# Substitutions in a minibinder against a NIPSNAP domain-containing protein

The target was a NIPSNAP domain-containing protein from Alteromonadaceae, or possibly one domain of it.

Target sequence: MKTFITKPSVLICLLSLLSFNTLAADERVFKNGDYWEVSSITVVDGQWLNYAKHLSTKWRDSQEFAKSKGWINGYKVIINQYPRDGEPDMYLITMFETMATKAQDDERYKAYMQWSKSTIAKLEESSGERVVMRHLSGNALMREVTFR

The site combined helices bearing aromatic and charged side chains with neighbouring strands. The binder was a helical design of 89 residues.

Starting binder sequence: EESEEERRERAKARRRQLRPLFDDDDDEDDDELEAFLSQFPYEILDKLGDMVDEGDKASAKVIIRRAKRLRDSGSPAYSPLRLAMILDA

In silico complex, binder last:
Amino acid sequence: MKTFITKPSVLICLLSLLSFNTLAADERVFKNGDYWEVSSITVVDGQWLNYAKHLSTKWRDSQEFAKSKGWINGYKVIINQYPRDGEPDMYLITMFETMATKAQDDERYKAYMQWSKSTIAKLEESSGERVVMRHLSGNALMREVTFR
Amino acid sequence: EESEEERRERAKARRRQLRPLFDDDDDEDDDELEAFLSQFPYEILDKLGDMVDEGDKASAKVIIRRAKRLRDSGSPAYSPLRLAMILDA
Repeated sequence: MKTFITKPSVLICLLSLLSFNTLAADERVFKNGDYWEVSSITVVDGQWLNYAKHLSTKWRDSQEFAKSKGWINGYKVIINQYPRDGEPDMYLITMFETMATKAQDDERYKAYMQWSKSTIAKLEESSGERVVMRHLSGNALMREVTFR
Repeated sequence: EESEEERRERAKARRRQLRPLFDDDDDEDDDELEAFLSQFPYEILDKLGDMVDEGDKASAKVIIRRAKRLRDSGSPAYSPLRLAMILDA
């Protein structure tokens, strides 16, 4: 067997690569926005006021701390107005632009735990706020998209 | 102040407390679960154990399952920070 011919195969592959890049870029409908971490909450009967107070104080303070550090862009509380069977009562949403690296997460974790101990845990220790107010019925990582 | 040995022993006790949450799962390997739980920071084990102490086993199970799915898939979304903040919600 003689003759080694490689040039036509190389040219065909190169042309194919160029064609793919152009077509793929033109067909995207969405652009990516923030990540949304969504916690699904079922509130214990009789605990709605207690849980709302927790959200307006300790939970909101923790979200504002994270926002002040630039770890998140924002947060929302969304009430499921007419829950159907198996649906949560509310959703807690934290929004952030990028995933932290491992090193960033380790540093941020330490800062959060120190802040929480000096701010939240000490208040809870002195107040005796140990009643179960809710169940975490789910948690999902989502990503907002917008139209190009 | 708690010594490192005392923290390690409490972490072992928390893992013993958490493993039975999955006894009814036919596809859960006890050795694999123990190895996974041993990767958690001590404070995360404490928060999960406190949740169980308060009678909220279902929430603890949901969080552990989510964390394990993220870790097993190699997802960059696995995060001790996010776990701590979810547990404090």

All structures and outcomes were computed rather than measured, with each effect inferred by comparing predicted interfaces. Every variant was built on and compared with the parent sequence, meaning the best design up to that point.

## 1. D88Q

Binder Asp88, in helix 5, hydrogen-bonded to target Tyr112 and, through its backbone, to target His54. With glutamine there, predicted affinity decreased sharply, and the substitution was dropped. The binder could no longer be placed reliably, suggesting that aspartate's charge, its short reach or both mattered.

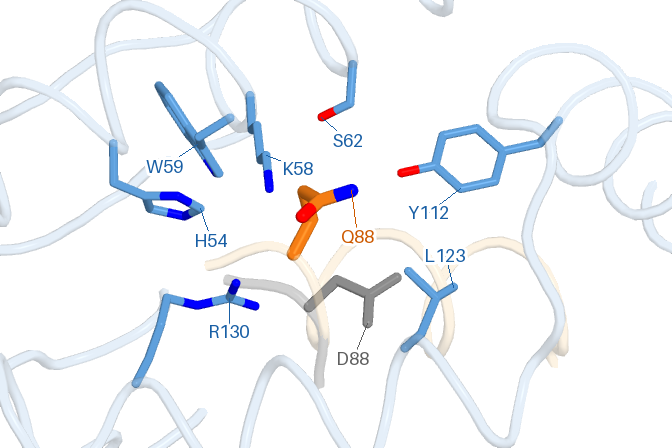
D88Q near target His54, Lys58 and Tyr112, with the old side chain in gray, the new one in orange and target residues in blue. These views use one predicted model apiece and draw its polar contacts as dashes; some don't hold up in repeat predictions, and the text doesn't count them.

## 2. I86F

Binder Ile86, also in helix 5, rested against target Glu37 and Asn139. The phenylalanine variant scored far below the parent sequence and was set aside. Its placement was uncertain; a rigid ring may have been too bulky for the space against the target's strands.

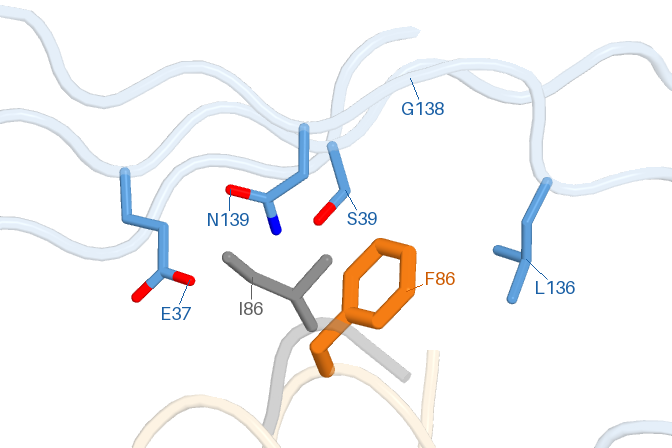
I86F beside target Glu37, Leu136 and Asn139.

## 3. P41L/R66H

Binder Pro41, in a loop, lay against target Tyr109, while Arg66 in binder helix 4 touched and hydrogen-bonded to target Asn139. The pair was computed to be strongly unfavorable and was not kept.

Leu41 still met Tyr109, and His66 hydrogen-bonded to target Glu37 and Asn139, but binder Glu43 lost its hydrogen bond to Tyr109. Removing the proline may have loosened the approach to helix 3, although neither substitution was isolated.

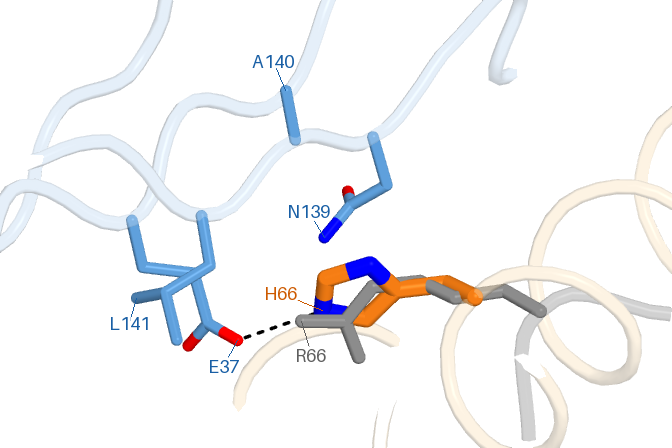
R66H with target Glu37, Asn139, Ala140 and Leu141.

## 4. E43R/K47R

In binder helix 3, Glu43 and Lys47 both contacted target Met113, and Glu43 hydrogen-bonded to target Tyr109. The double arginine variant was predicted to bind much more weakly and was discarded. No dependable arrangement emerged. Charge reversal at position 43 was the more drastic chemical change, but either substitution could have been responsible.

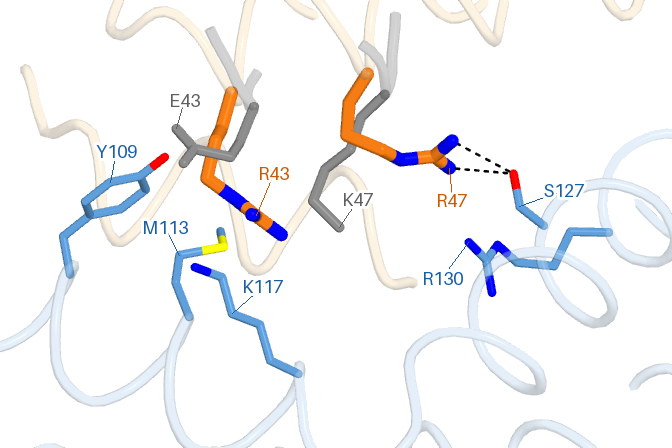
E43R/K47R near target Tyr109, Met113 and Lys117.

## 5. E43P/D88M

Binder Glu43 and Asp88 hydrogen-bonded to target Tyr109 and Tyr112, respectively. Replacing both was expected to reduce affinity greatly, so the parent sequence stood.

Pro43 made no lasting contact, and binder Lys47 left target Met113. Met88 kept the backbone bond to target His54 and leaned on target Lys58, but lost the Tyr112 bond. Losing either tyrosine bond, or disturbing helix 3 with proline, could have contributed.

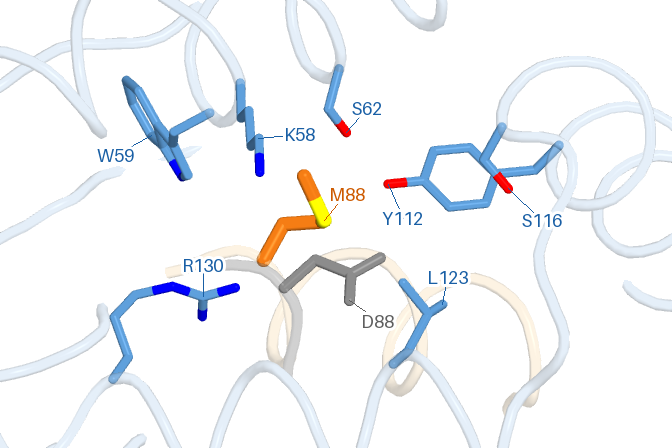
D88M among target Lys58, Trp59, Ser62 and Tyr112.

## 6. I44L/A89L

Ile44 in binder helix 3 touched target Tyr109, and the binder's terminal Ala89 made backbone hydrogen bonds to target Tyr51 and His54. Predicted affinity was essentially unchanged, and the leucines were not adopted.

Both preserved those contacts, and Leu89 also reached target Trp59 and Leu92. Backbone bonds can survive a side-chain swap, which may explain the tolerance at position 89, but the added packing brought the pair no net gain.

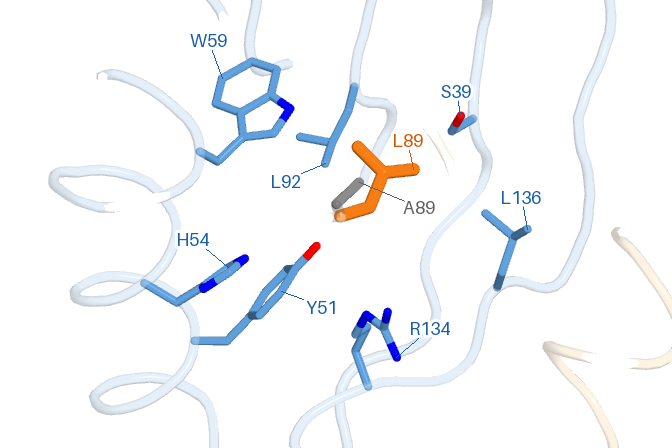
A89L with target Tyr51, His54, Trp59 and Leu92.

## 7. D56T

Asp56, in a binder loop, sat against target His135 and hydrogen-bonded to it. The variant scored about level with the parent sequence, which was retained. Thr56 stayed against His135 without the hydrogen bond, suggesting that this bond contributed little.

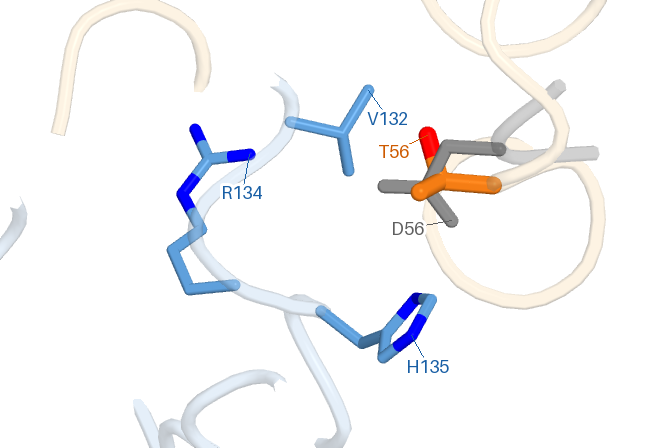
D56T beside target Val132, Arg134 and His135.

## 8. A11F/P80L

Ala11 in binder helix 1 had no consistent target contact, whereas Pro80, early in binder helix 5, lay against target Tyr109. Predicted affinity decreased steeply, and both substitutions were dropped. The complex was too uncertain to assign contacts. Proline often suits the first turn of a helix, and leucine may have fitted less well, though an effect of Phe11 could not be excluded.

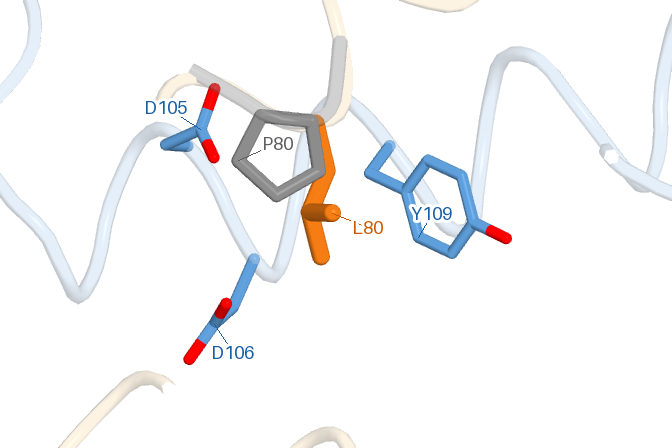
P80L near target Asp105, Asp106 and Tyr109.

## 9. E54Q/D88E

Glu54 in binder helix 3 contacted target Val132, and binder Asp88 bonded to target His54 and Tyr112. This variant was predicted to bind more weakly and was not carried forward.

Gln54 only grazed target Arg130 and Val132. Glu88 kept the His54 backbone bond and met target Lys58 and Ile120, but gave up the Tyr112 bond. The loosened contact at 54 and the missing bond at 88 were both plausible causes.

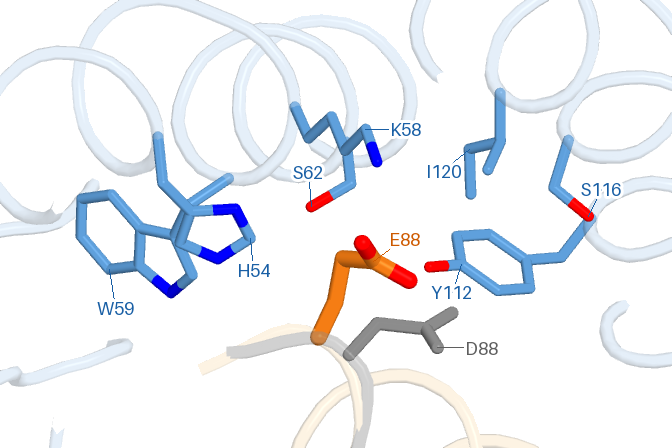
D88E with target His54, Lys58, Tyr112 and Ile120.

## 10. R71Y/P80H

Arg71 in binder helix 4 had no persistent target partner, and binder Pro80 touched target Tyr109. Together the substitutions were computed to be favorable, and both entered the parent sequence.

Tyr71 remained out of steady contact. His80 kept the packing against Tyr109, and the backbones of binder His80 and Leu81 now hydrogen-bonded to target Asp105. Unlike proline, histidine has a backbone NH to offer a carboxylate. Leucine has one too, yet the Leu80 variant had fared poorly, so the histidine side chain or the accompanying substitutions probably also mattered.

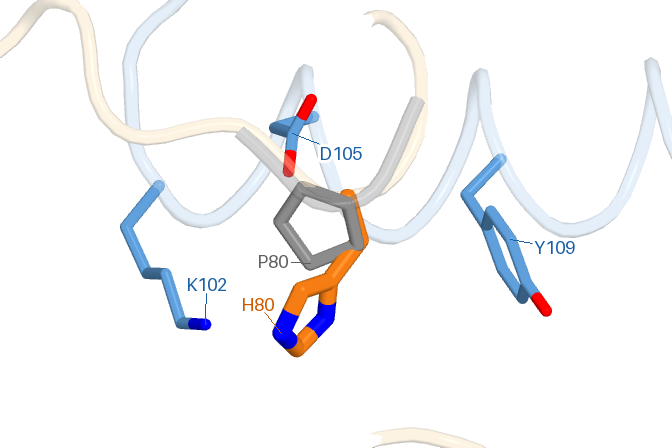
P80H beside target Lys102, Asp105 and Tyr109.

## 11. D88E

In the new parent sequence, binder Asp88 still hydrogen-bonded to target Tyr112. Glutamate alone was expected to reduce affinity substantially, and aspartate stayed.

Glu88 touched target Lys58 and made a backbone bond to target His54, but again missed Tyr112. Since the charge was conserved, the extra methylene probably carried the carboxylate out of position for the tyrosine hydroxyl.

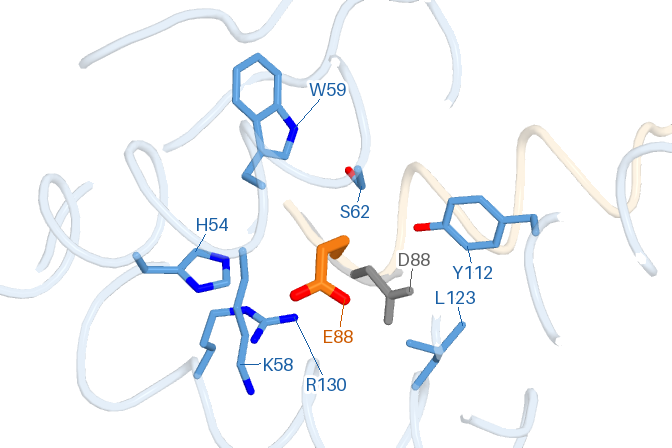
D88E among target His54, Lys58, Ser62 and Tyr112.

## 12. E54D/M85L

Binder Glu54 now rested on target Val131, and Met85 in binder helix 5 on target Tyr112. The variant scored below the parent sequence and was left behind.

Asp54 merely brushed target Glu129 and Val131, while Leu85 kept contact with Tyr112. The shorter acid may have lacked reach, or branched leucine may have fitted the ring less well than flexible methionine.

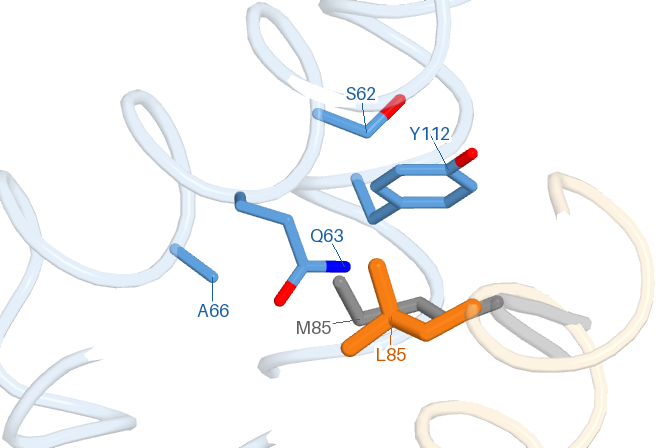
M85L with target Ser62, Gln63, Ala66 and Tyr112.

## 13. E43Q/H80L

Binder Glu43 contacted target Met113, while binder His80 touched target Tyr109 and bonded through its backbone to target Asp105. A large decrease in predicted affinity followed, and neither substitution was kept. No trustworthy binding geometry was obtained. This echoed variant 8 and pointed to leucine being unsuitable at position 80, although it had a companion substitution each time.

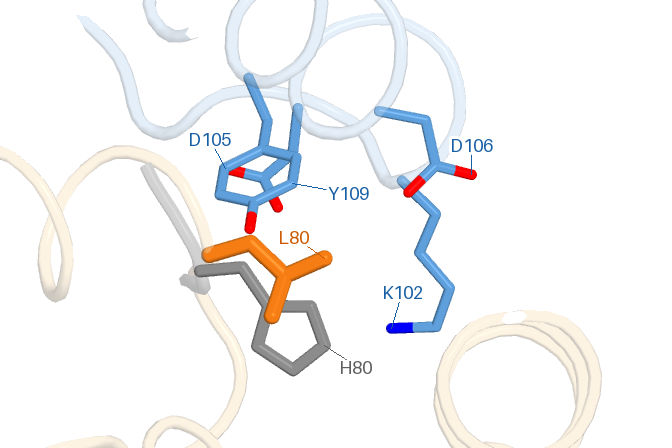
H80L near target Lys102, Asp105 and Tyr109.

## 14. E43L/D88N

Binder Glu43 lay against target Met113, and binder Asp88 hydrogen-bonded to target Tyr112. Neutralizing both was computed to be highly unfavorable, leaving the parent sequence as it was.

The binder shifted, and its Pro41 and Ile44 came away from target Tyr109. Leu43 met target Glu124, while Asn88 bonded to target His54, Lys58 and Ser62 instead of Tyr112. An amide of aspartate's size apparently did not reproduce its role, though Leu43 may have driven the shift.

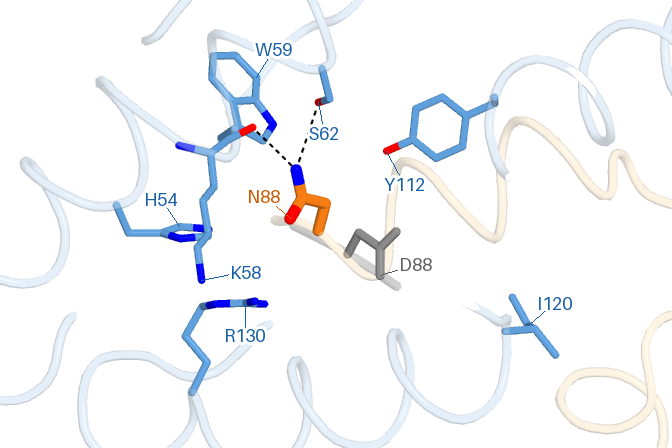
D88N with target His54, Lys58, Ser62 and Tyr112.

## 15. R66Y

Binder Arg66 hydrogen-bonded to the side chain and backbone of target Asn139 and lay across that residue and Ala140. The tyrosine variant was predicted to bind more tightly and became the parent sequence.

Tyr66 covered the same residues but hydrogen-bonded to target Glu37 instead. A flat ring probably suited the strand surface, with its hydroxyl placed for the carboxylate. His66 had made similar contacts in variant 3, where P41L may have masked any benefit.

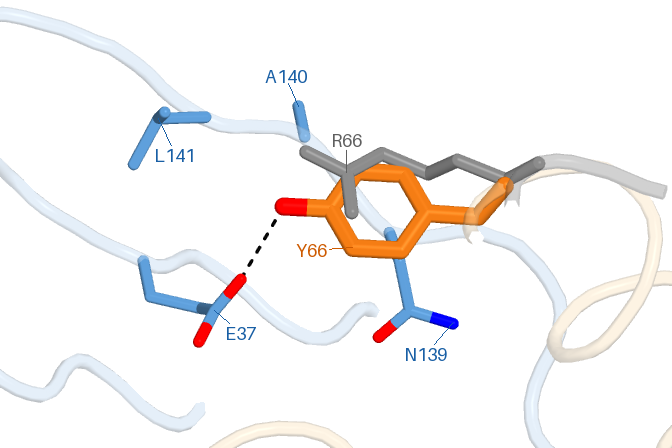
R66Y beside target Glu37, Asn139, Ala140 and Leu141.

## 16. P41L/I63L

Binder Pro41 touched target Tyr109, and Ile63 in binder helix 4 packed against target Leu136. The variant scored far below the parent sequence and was discarded.

Leu41 kept its contact, but Leu63 scarcely reached Leu136. The binder moved, and its Glu43 lost both target Tyr109 and Met113. Both P41L variants thus lost the Glu43 hydrogen bond, hinting that proline helped position helix 3, although poorer packing at 63 could also have contributed.

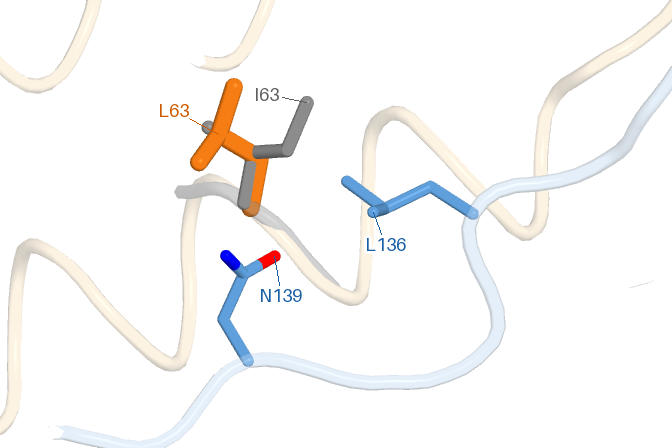
I63L near target Leu136 and Asn139.

## 17. E28I/K57A

Neither Glu28, in a binder loop, nor Lys57, in binder helix 4, made regular contact with the target. The pair was expected to enhance affinity and was taken into the parent sequence.

Ile28 and Ala57 made no regular contact either, and binder Ala77 lost its contact with target Met99. The contacts did not explain the gain; an indirect effect on the binder's conformation was possible.

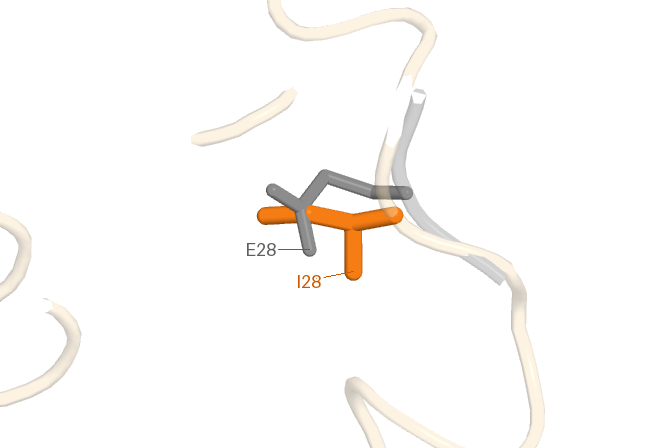
E28I, with no target residue close enough to be drawn.

## 18. L70F/S79A

Leu70 in binder helix 4 lightly brushed target Glu37 and Leu141, and binder Ser79, in the loop before helix 5, hydrogen-bonded to target Asp105. Predicted affinity decreased, and the pair was not adopted.

Phe70 settled against Leu141, but Ala79 had no hydroxyl for Asp105, and binder Leu81 lost contact with target Tyr109. Those losses may have outweighed the added packing.

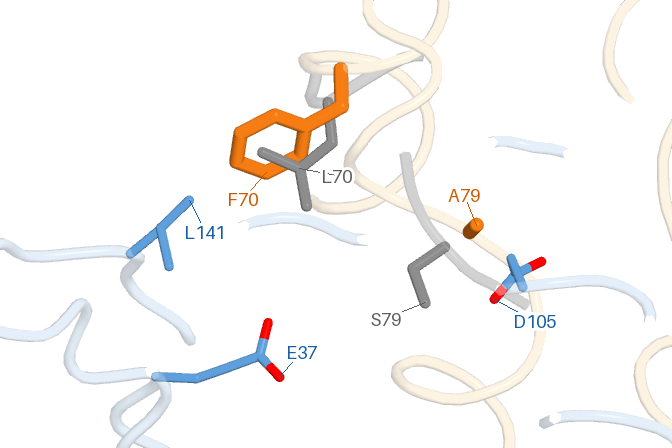
L70F/S79A with target Glu37, Asp105 and Leu141.

## The resulting design and the target's preferences

The best design was variant 17, carrying E28I/K57A/R66Y/R71Y/P80H. It was predicted to bind far more tightly than the starting binder, and its interface was modelled with confidence.

Final binder sequence: EESEEERRERAKARRRQLRPLFDDDDDIDDDELEAFLSQFPYEILDKLGDMVDEGDAASAKVIIRYAKRLYDSGSPAYSHLRLAMILDA

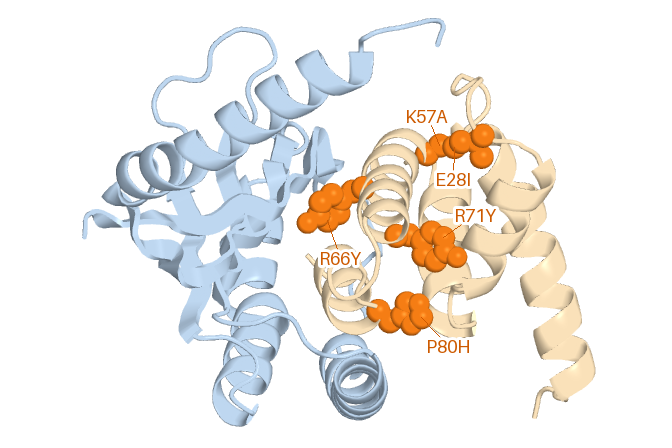
The whole final complex, with the target in pale blue, the binder in pale orange and side chains that differ from the start as orange spheres.

Binder helix 5 carried much of the modelled interface. Leu81, Ala84 and Met85 covered a patch around target Trp71, Tyr109 and Tyr112, binder Arg82 formed a salt bridge with target Glu37, and the backbone of binder Ala89 held target Tyr51 and His54. Binder helix 3 met target Tyr109 and Met113, while helix 4 followed the target strand from Leu136 to Leu141.

The predictions most directly favored a short acid at binder position 88 for target Tyr112, tyrosine over arginine at 66 for target Glu37 and the adjacent strand, and isoleucine over phenylalanine at 86. On the weaker evidence of paired substitutions, they favored binder Ser79 and His80 facing target Asp105, binder Pro41 and Glu43 beside target Tyr109, and retention of binder Glu54, Ile63 and Met85. Binder Ile28, Ala57 and Tyr71 came with favorable variants but had no evident interface role. Threonine at 56 and leucines at 44 and 89 were tolerated.

The predictions disfavored lengthening Asp88, placing a bulky ring at 86, and every variant that replaced Glu43 or put leucine at 41 or 80. Overall, they favored preserving well-placed hydrogen bonds to target Asp105, Tyr109 and Tyr112 over trading them for extra nonpolar contact.